# Shaping a minibinder against a cyanobacterial DUF4242 protein

The target is a DUF4242 domain-containing protein from Cyanobacteriota, and the sequence used here may be just one domain of it. Its binding site spans a helix, neighbouring strands and the end of the chain.

Target sequence: MTLIIVETDRPAPITPEVLADEGNRVFPCLAARKATWRYSLLSGDRRRMICSFEAPDAEAVRMSYRTAYLPFEKMWVDHLREPEGIPPVGNESALVVAEIAYPAGLSEPEQQAQWQVITQRLLPCYAERGVEWVRSHVSPDQTLILSELNAPDPALIEAAHRQVGLPLSRLWSATLLKP

The starting design, a 63-residue minibinder: GREENLEFQIAFAKQGFKNYLKENADSGKSEEELKAEFSKKFLEYYPSFPELSGEPDPFSILD

Folding the sequences together gives this model.
Amino acid sequence: MTLIIVETDRPAPITPEVLADEGNRVFPCLAARKATWRYSLLSGDRRRMICSFEAPDAEAVRMSYRTAYLPFEKMWVDHLREPEGIPPVGNESALVVAEIAYPAGLSEPEQQAQWQVITQRLLPCYAERGVEWVRSHVSPDQTLILSELNAPDPALIEAAHRQVGLPLSRLWSATLLKP
Amino acid sequence: GREENLEFQIAFAKQGFKNYLKENADSGKSEEELKAEFSKKFLEYYPSFPELSGEPDPFSILD
Repeated sequence: MTLIIVETDRPAPITPEVLADEGNRVFPCLAARKATWRYSLLSGDRRRMICSFEAPDAEAVRMSYRTAYLPFEKMWVDHLREPEGIPPVGNESALVVAEIAYPAGLSEPEQQAQWQVITQRLLPCYAERGVEWVRSHVSPDQTLILSELNAPDPALIEAAHRQVGLPLSRLWSATLLKP
Repeated sequence: GREENLEFQIAFAKQGFKNYLKENADSGKSEEELKAEFSKKFLEYYPSFPELSGEPDPFSILD
């Protein structure tokens, strides 16, 4: 079994009614392919959604979306990173998603060093500002990093990225949707 | 957060039940029988729904 991230961007807000229709079309397709919806993160304007699945492979999820006529922006294998020890207790009112993207790619040395830079420089900088790291989803080539954070003020995240010199391609308050 | 997640699960339940009624229109079962069947299936997929709802009968929204 593998973890899969699906990124969805929409020109109009994803309302409860829209998502109910889409879920009713896609969930039977996922079940038929032994894929399980884990949770989703929906932006405040409801135009961006990140979905997490457990599946045999990405093709199982891709074919489910295709069969259900659901568009998506990206779909990728999730190399999950979590804090050691007891997981943070969720704070849904302070949940924020911070995204790092390298659309031009990374050199081989940069790929090998990327997660080490994050753990040695960015995560301590979050902690100093009272930003709690919940988990990160990392693409195999390190060019896509999606972090779930508990932060009272998203500006604290911006400041941390600025201080370390890492990009911040998106930053948004999230609603957690789960079964 | 939690209130919004409930809003989405309510929508999932309402749309799902509408579809279930259509799929079972010729079953010979009453709407109440179909509601009970659907609700049981819904909880298998959305186990957090009763807690999120907080209502004694979470499926009263299907009336």

All structures and binding effects described here come from computation, not experiment.

At the start, the binder's first helix lays Phe8, Ala11 and Phe12 against a patch that includes target Pro16, Leu19 and Ala20, while its Glu4 and Glu7 form salt bridges with target Arg46. Binder Tyr46, Pro47 and Ser48 gather around target Pro179. Each round mutates the best design so far, called the incumbent, and is judged against it.

## Round 1

Problem: What does F12V do in the binder's first helix?

Solution: It is predicted to weaken binding. Phe12 rests against target Leu19 and Ala20. The variant cannot be placed reliably, but valine is short and a poor helix former, so it probably covers this nonpolar patch less well. Phe12 stays.

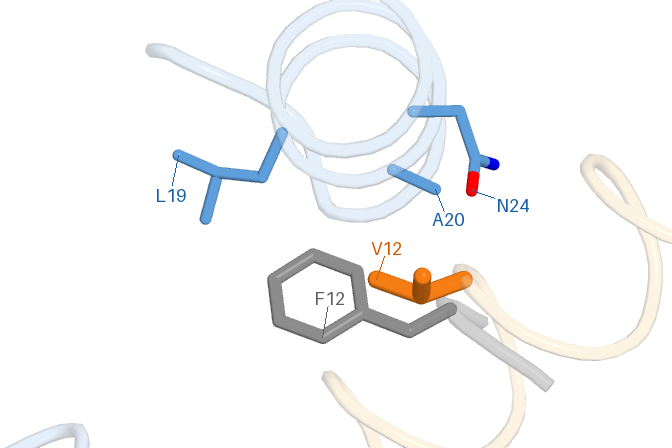
F12V with target Leu19, Ala20 and Asn24, showing the old side chain in gray, the new one in orange and target residues in blue. Only one of the repeated predictions is pictured each time, with dashes for its possible hydrogen bonds; the text goes by what most predictions agree on, which may be fewer bonds.

## Round 2

Problem: How does P47I fare in the loop before the binder's third helix?

Solution: Computed binding goes down. Pro47 lies against target Pro179, and its ring also restricts the loop's backbone. Isoleucine, whose position is uncertain, is still nonpolar but may let the loop lose its shape. The incumbent is unchanged.

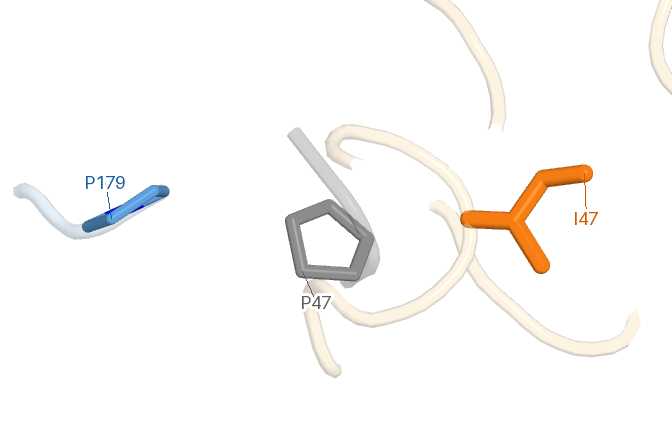
P47I beside target Pro179, with the variant laid onto the earlier design's pose.

## Round 3

Problem: What follows from A11I+Y46L, in the binder's first helix and that same loop?

Solution: The predicted effect is negative, and both mutations are dropped. Binder Ala11 meets target Pro16, while binder Tyr46 meets target Trp37 and Pro179. No dependable arrangement emerges for the variant. Isoleucine could crowd a tight spot, or leucine could fit less well than a flat ring, but the effects cannot be separated.

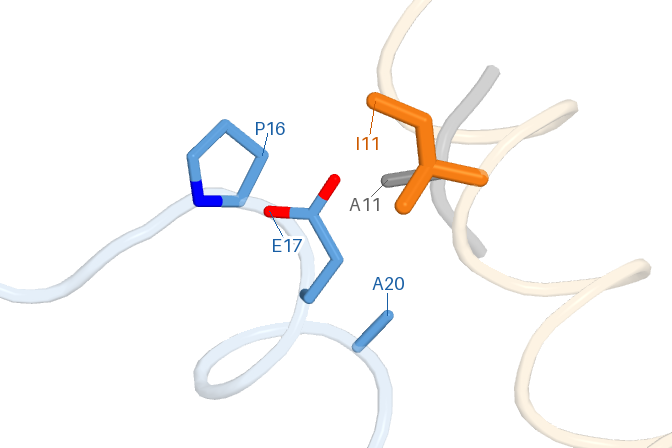
A11I near target Pro16, Glu17 and Ala20.

## Round 4

Problem: How does the binder respond to Q9Y+G16E, both in its first helix?

Solution: It is predicted to bind worse. Gln9 forms a hydrogen bond to the backbone of target Lys178, and Gly16 only grazes target Asn24. Both replacements add bulk, but their contacts are unresolved and this round cannot assign blame. Neither is kept.

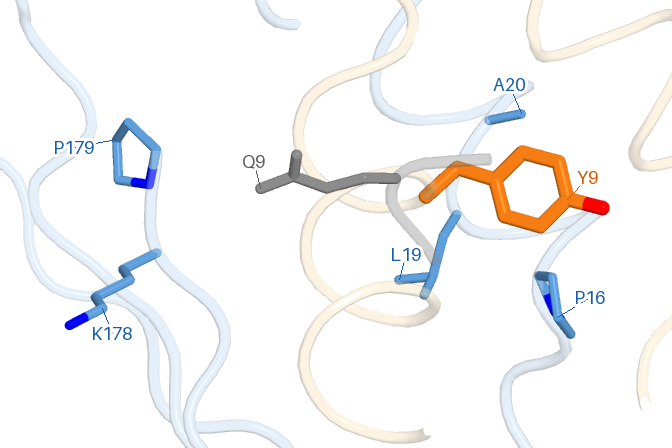
Q9Y with target Leu19, Lys178 and Pro179 among the residues drawn.

## Round 5

Problem: What happens when E7L removes a charge from the binder's first helix?

Solution: The variant is expected to be a weaker binder and is set aside. Glu7 leans on target Pro16 and pairs with target Arg46. Leucine's placement is unclear, but it cannot form a salt bridge, which may be the cost in this design.

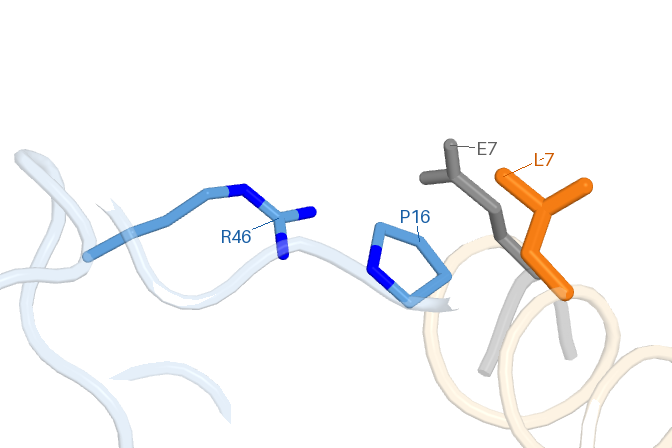
E7L with target Pro16 and Arg46.

## Round 6

Problem: What about N19H, farther along the binder's first helix?

Solution: Computed binding drops, so Asn19 remains. It makes only glancing contact with target Asn24, and the histidine variant has no trustworthy bound model. The contacts do not explain this result.

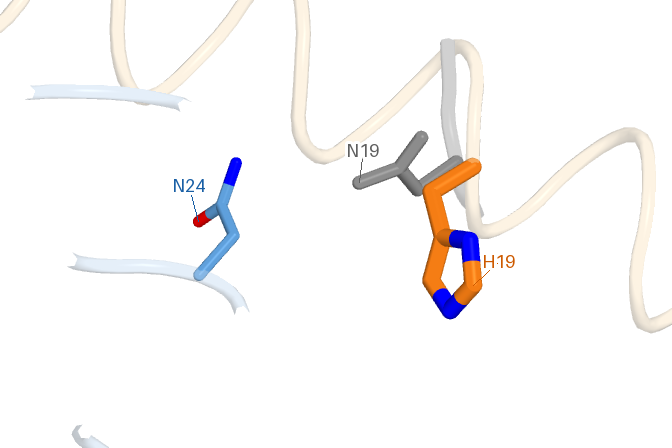
N19H beside target Asn24.

## Round 7

Problem: How does S48Y play out in the binder's third helix?

Solution: This mutation is predicted to weaken binding. Ser48 makes a hydrogen bond to the backbone of target Pro179. Where tyrosine settles is unknown, but its hydroxyl sits much farther from the main chain and probably cannot reproduce that close approach. Serine is retained.

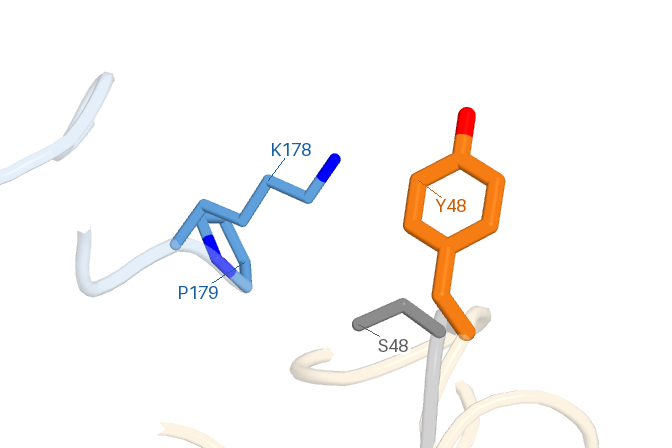
S48Y with target Lys178 and Pro179, overlaid on the earlier design's pose.

## Round 8

Problem: What does the binder mutation G16E do on its own?

Solution: Its predicted effect is negative, and Gly16 stays. Glycine hardly reaches target Asn24, and the glutamate cannot be located with confidence, so a lack of room for a charged side chain is only a guess. G16E could account for round 4, leaving the effect of Q9Y unknown.

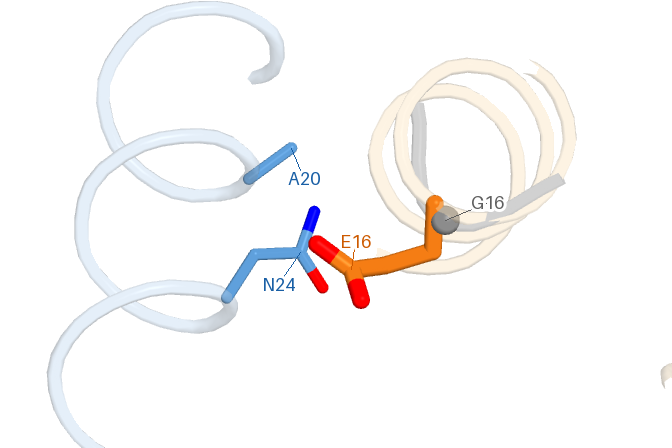
G16E with target Ala20 and Asn24, overlaid on the earlier design's pose.

## Round 9

Problem: What comes of G1H at the binder's amino terminus?

Solution: The variant is predicted to bind worse and is discarded. Gly1 just brushes target Glu92, Thr175 and Leu176. With such light contacts before and no reliable geometry after, the cause is unclear.

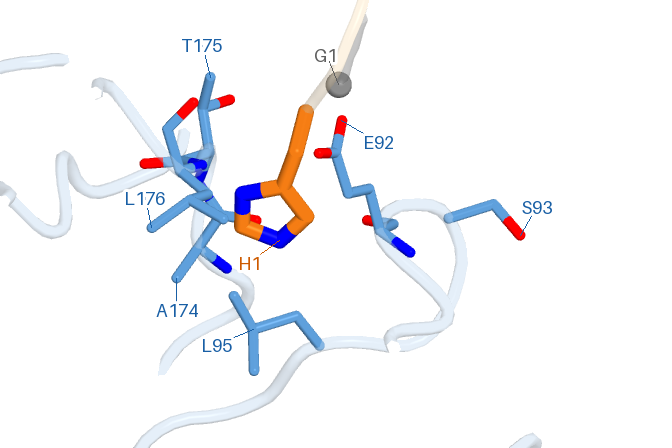
G1H near target Glu92, Thr175 and Leu176, overlaid on the earlier design's pose.

## Round 10

Problem: How does Q9V, in the binder's first helix, compare with the incumbent?

Solution: Computed binding is about the same, and the incumbent keeps Gln9. Valine's side chain cannot make glutamine's hydrogen bond to the backbone of target Lys178. That suggests the bond contributes little here, although the variant's binding mode is uncertain.

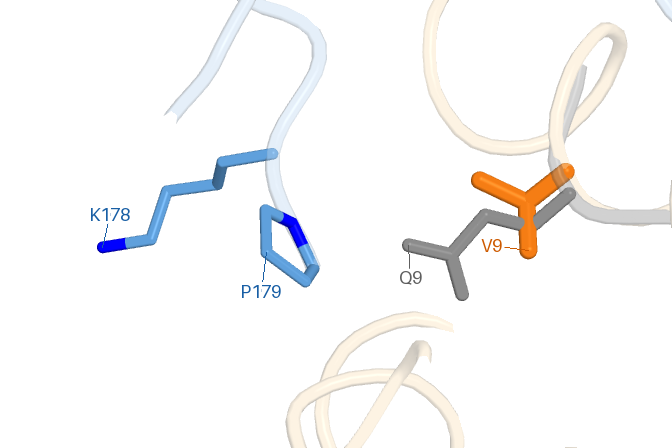
Q9V with target Lys178 and Pro179.

## Round 11

Problem: What is the effect of E7K+F8Y, at adjacent positions in the binder's first helix?

Solution: The pair is predicted to weaken binding and is not carried forward. Glu7 pairs with target Arg46, while Phe8 nestles among target Thr15, Pro16, Leu19, Leu42, Arg46 and Leu177. The new contacts are undetermined. Lysine may repel the arginine, and tyrosine may bury a hydroxyl without a partner; either or both could be responsible.

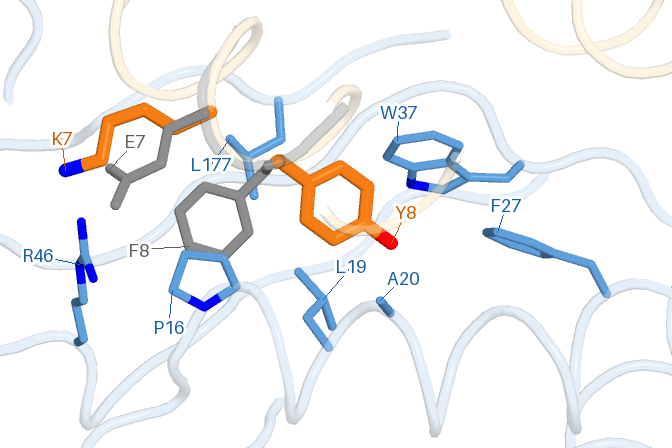
E7K+F8Y with target residues including Pro16, Leu19, Arg46 and Leu177, overlaid on the earlier design's pose.

## Round 12

Problem: Where does F12Q+Y45F lead, with one mutation in each of the binder's first two helices?

Solution: A weaker binder is expected, so the incumbent stands. Phe12 covers target Leu19 and Ala20, whereas Tyr45 scarcely meets target Pro179. Polar glutamine on a nonpolar patch is a plausible cause, but the complex is poorly defined and neither mutation is tested alone.

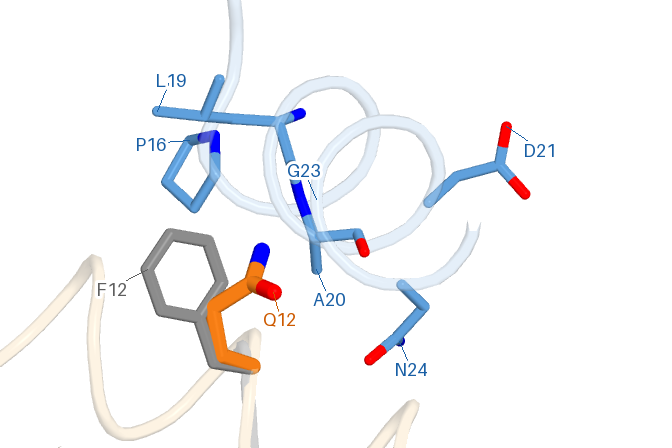
F12Q near target Leu19, Ala20, Gly23 and Asn24, overlaid on the earlier design's pose.

## Round 13

Problem: What does G1S+Y45M do, at the binder's amino terminus and in its second helix?

Solution: Computed binding goes up, and this variant becomes the incumbent. Ser1, much like glycine, only skims target Glu92 and Thr175. Met45 exchanges tyrosine's faint contact with target Pro179 for packing against target Phe27. Methionine's flexible, sulfur-bearing chain suits an aromatic ring, so that contact may help, though the gain belongs to the pair.

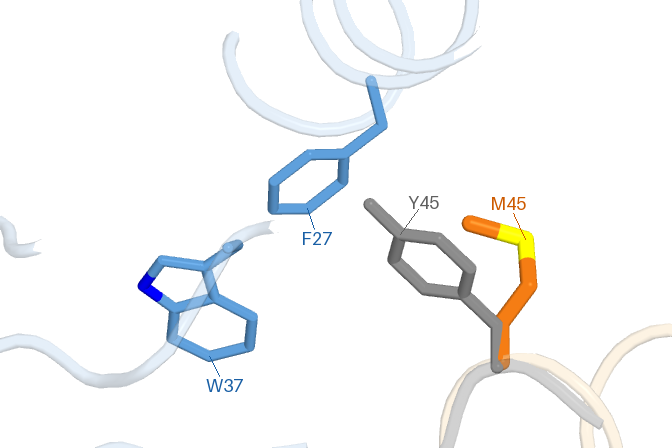
Y45M with target Phe27 and Trp37.

## Round 14

Problem: How does the new incumbent respond to E7D in its first helix?

Solution: It is predicted to bind worse, and Glu7 stays. Glutamate reaches both Pro16 and Arg46 on the target. Aspartate keeps the charge but is one carbon shorter. Its placement is unsettled, yet together with E7L this suggests that both reach and charge matter.

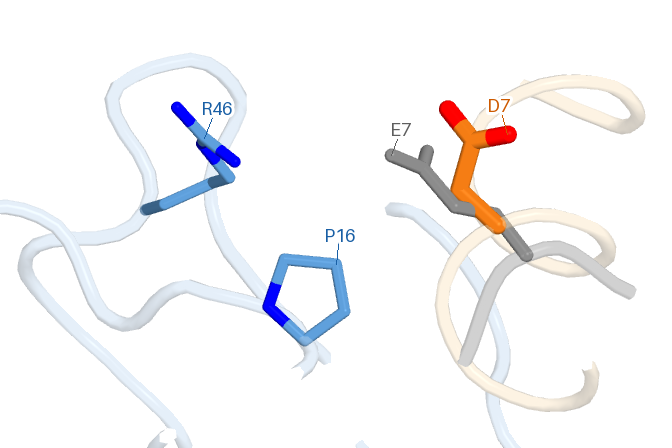
E7D with target Pro16 and Arg46.

## Round 15

Problem: What happens with E4Q, near the beginning of the binder's first helix?

Solution: The predicted effect is negative. Glu4 forms a salt bridge with target Arg46, and it both touches and hydrogen-bonds to target Thr175. The variant yields no firm model, but glutamine has a similar size and can still hydrogen-bond, which points to the lost charge. Glu4 is kept.

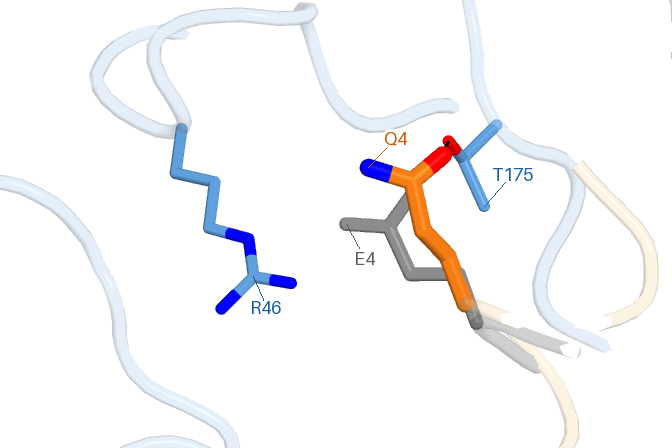
E4Q with target Arg46 and Thr175.

## Round 16

Problem: What does Y46F do in the loop after the binder's second helix?

Solution: It is predicted to strengthen binding greatly, and it joins Ser1 and Met45 in the incumbent. Phe46 sits against target Trp37 and Pro179, just as tyrosine does. Elsewhere, binder Phe12 gains contact with target Gly23 and Phe27. Removing the hydroxyl may spare the cost of burying a polar group and let the surrounding interface settle closer.

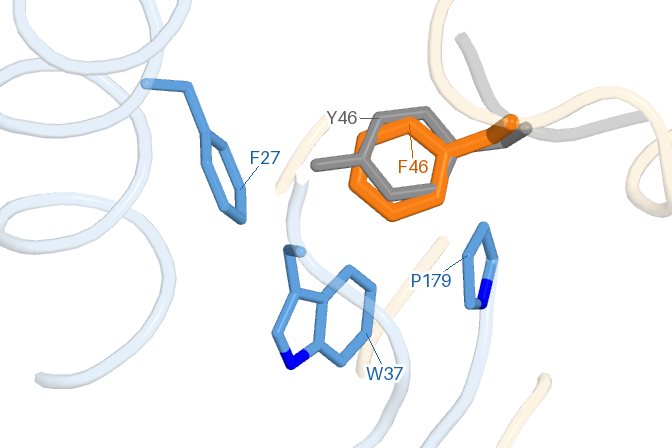
Y46F with target Phe27, Trp37 and Pro179.

## Round 17

Problem: How does F12Y+F46Y fare, adding a hydroxyl to each of these binder rings?

Solution: Computed binding falls sharply, and the incumbent holds. Phe12 lies across target Leu19, Ala20, Gly23 and Phe27, and Phe46 against target Trp37 and Pro179. Neither tyrosine can be positioned reliably. F46Y undoes the previous round's large gain and could explain the fall by itself, so the share of F12Y is unknown.

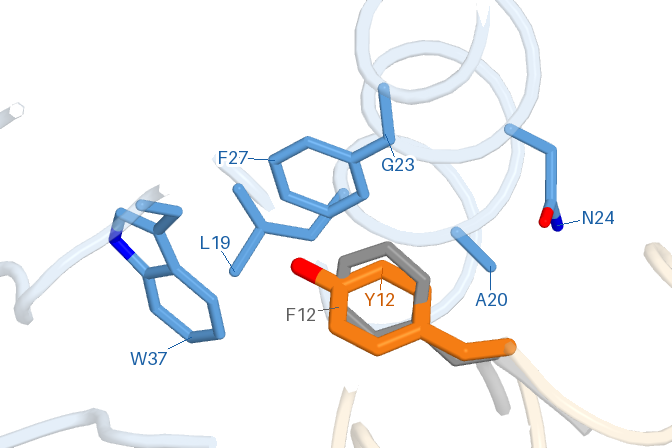
F12Y with target Leu19, Ala20, Gly23, Asn24, Phe27 and Trp37.

## Round 18

Problem: What comes of F12M, which replaces a ring in the binder's first helix with an unbranched chain?

Solution: The variant is expected to be a stronger binder and becomes the incumbent. Met12 keeps the contacts with target Ala20, Gly23 and Phe27 and the backbone hydrogen bond to target Asn24. It leaves Leu19 and now also packs against Asn24.

Nearby, binder Phe8 gains target Trp37 while losing Pro16 and Leu42, and binder Glu7 loses its salt bridge to target Arg46. Methionine, longer than valine and more pliable than phenylalanine, may follow the target helix well enough to outweigh those losses.

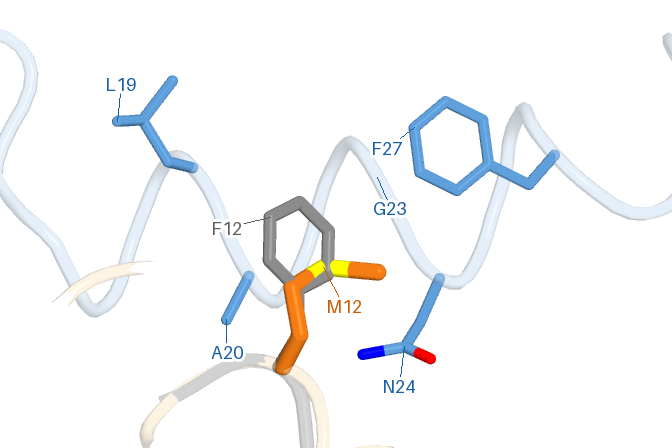
F12M with target Leu19, Ala20, Gly23, Asn24 and Phe27.

## The resulting design

The best design overall carries G1S+F12M+Y45M+Y46F. It is predicted to bind far better than the start, and its interface is modelled with confidence.

Final sequence: SREENLEFQIAMAKQGFKNYLKENADSGKSEEELKAEFSKKFLEMFPSFPELSGEPDPFSILD

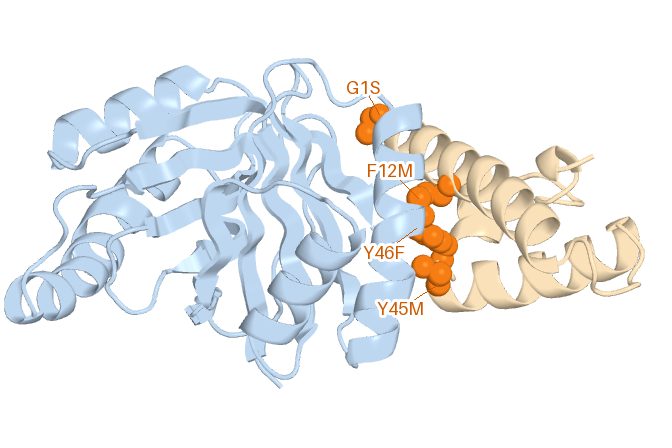
The whole final complex, with the target in pale blue, the binder in pale orange and side chains that differ from the start as orange spheres.

## What does this target want from a binder?

The predictions favor a nonpolar centre built from binder positions 8, 12, 45 and 46. Phe8 covers target Leu19, Trp37 and Leu177. Position 12 does best with a long, flexible methionine along the target helix from Ala20 to Phe27. Met45, tested only alongside Ser1, also meets target Phe27. The clearest preference is at position 46, for a phenyl ring without a hydroxyl against target Phe27, Trp37 and Pro179.

Around that centre, the predictions favor glutamate at binder positions 4 and 7, beside target Thr175 and Pro16, although their salt bridges are absent from the final model. They also favor the binder's rigid Pro47 and small, hydrogen-bonding Ser48 next to target Pro179. Binder Asn5 and Gln9 hydrogen-bond to the backbone at the target's end, though position 9 tolerates valine.

The computed results argue against a short, branched residue at binder position 12, tyrosine at 46 or 48, isoleucine at 47, a neutral amide at 4, and leucine or aspartate at 7. Light contact does not make a position free to change: histidine at 1 or 19 and glutamate at 16 are each predicted to weaken binding.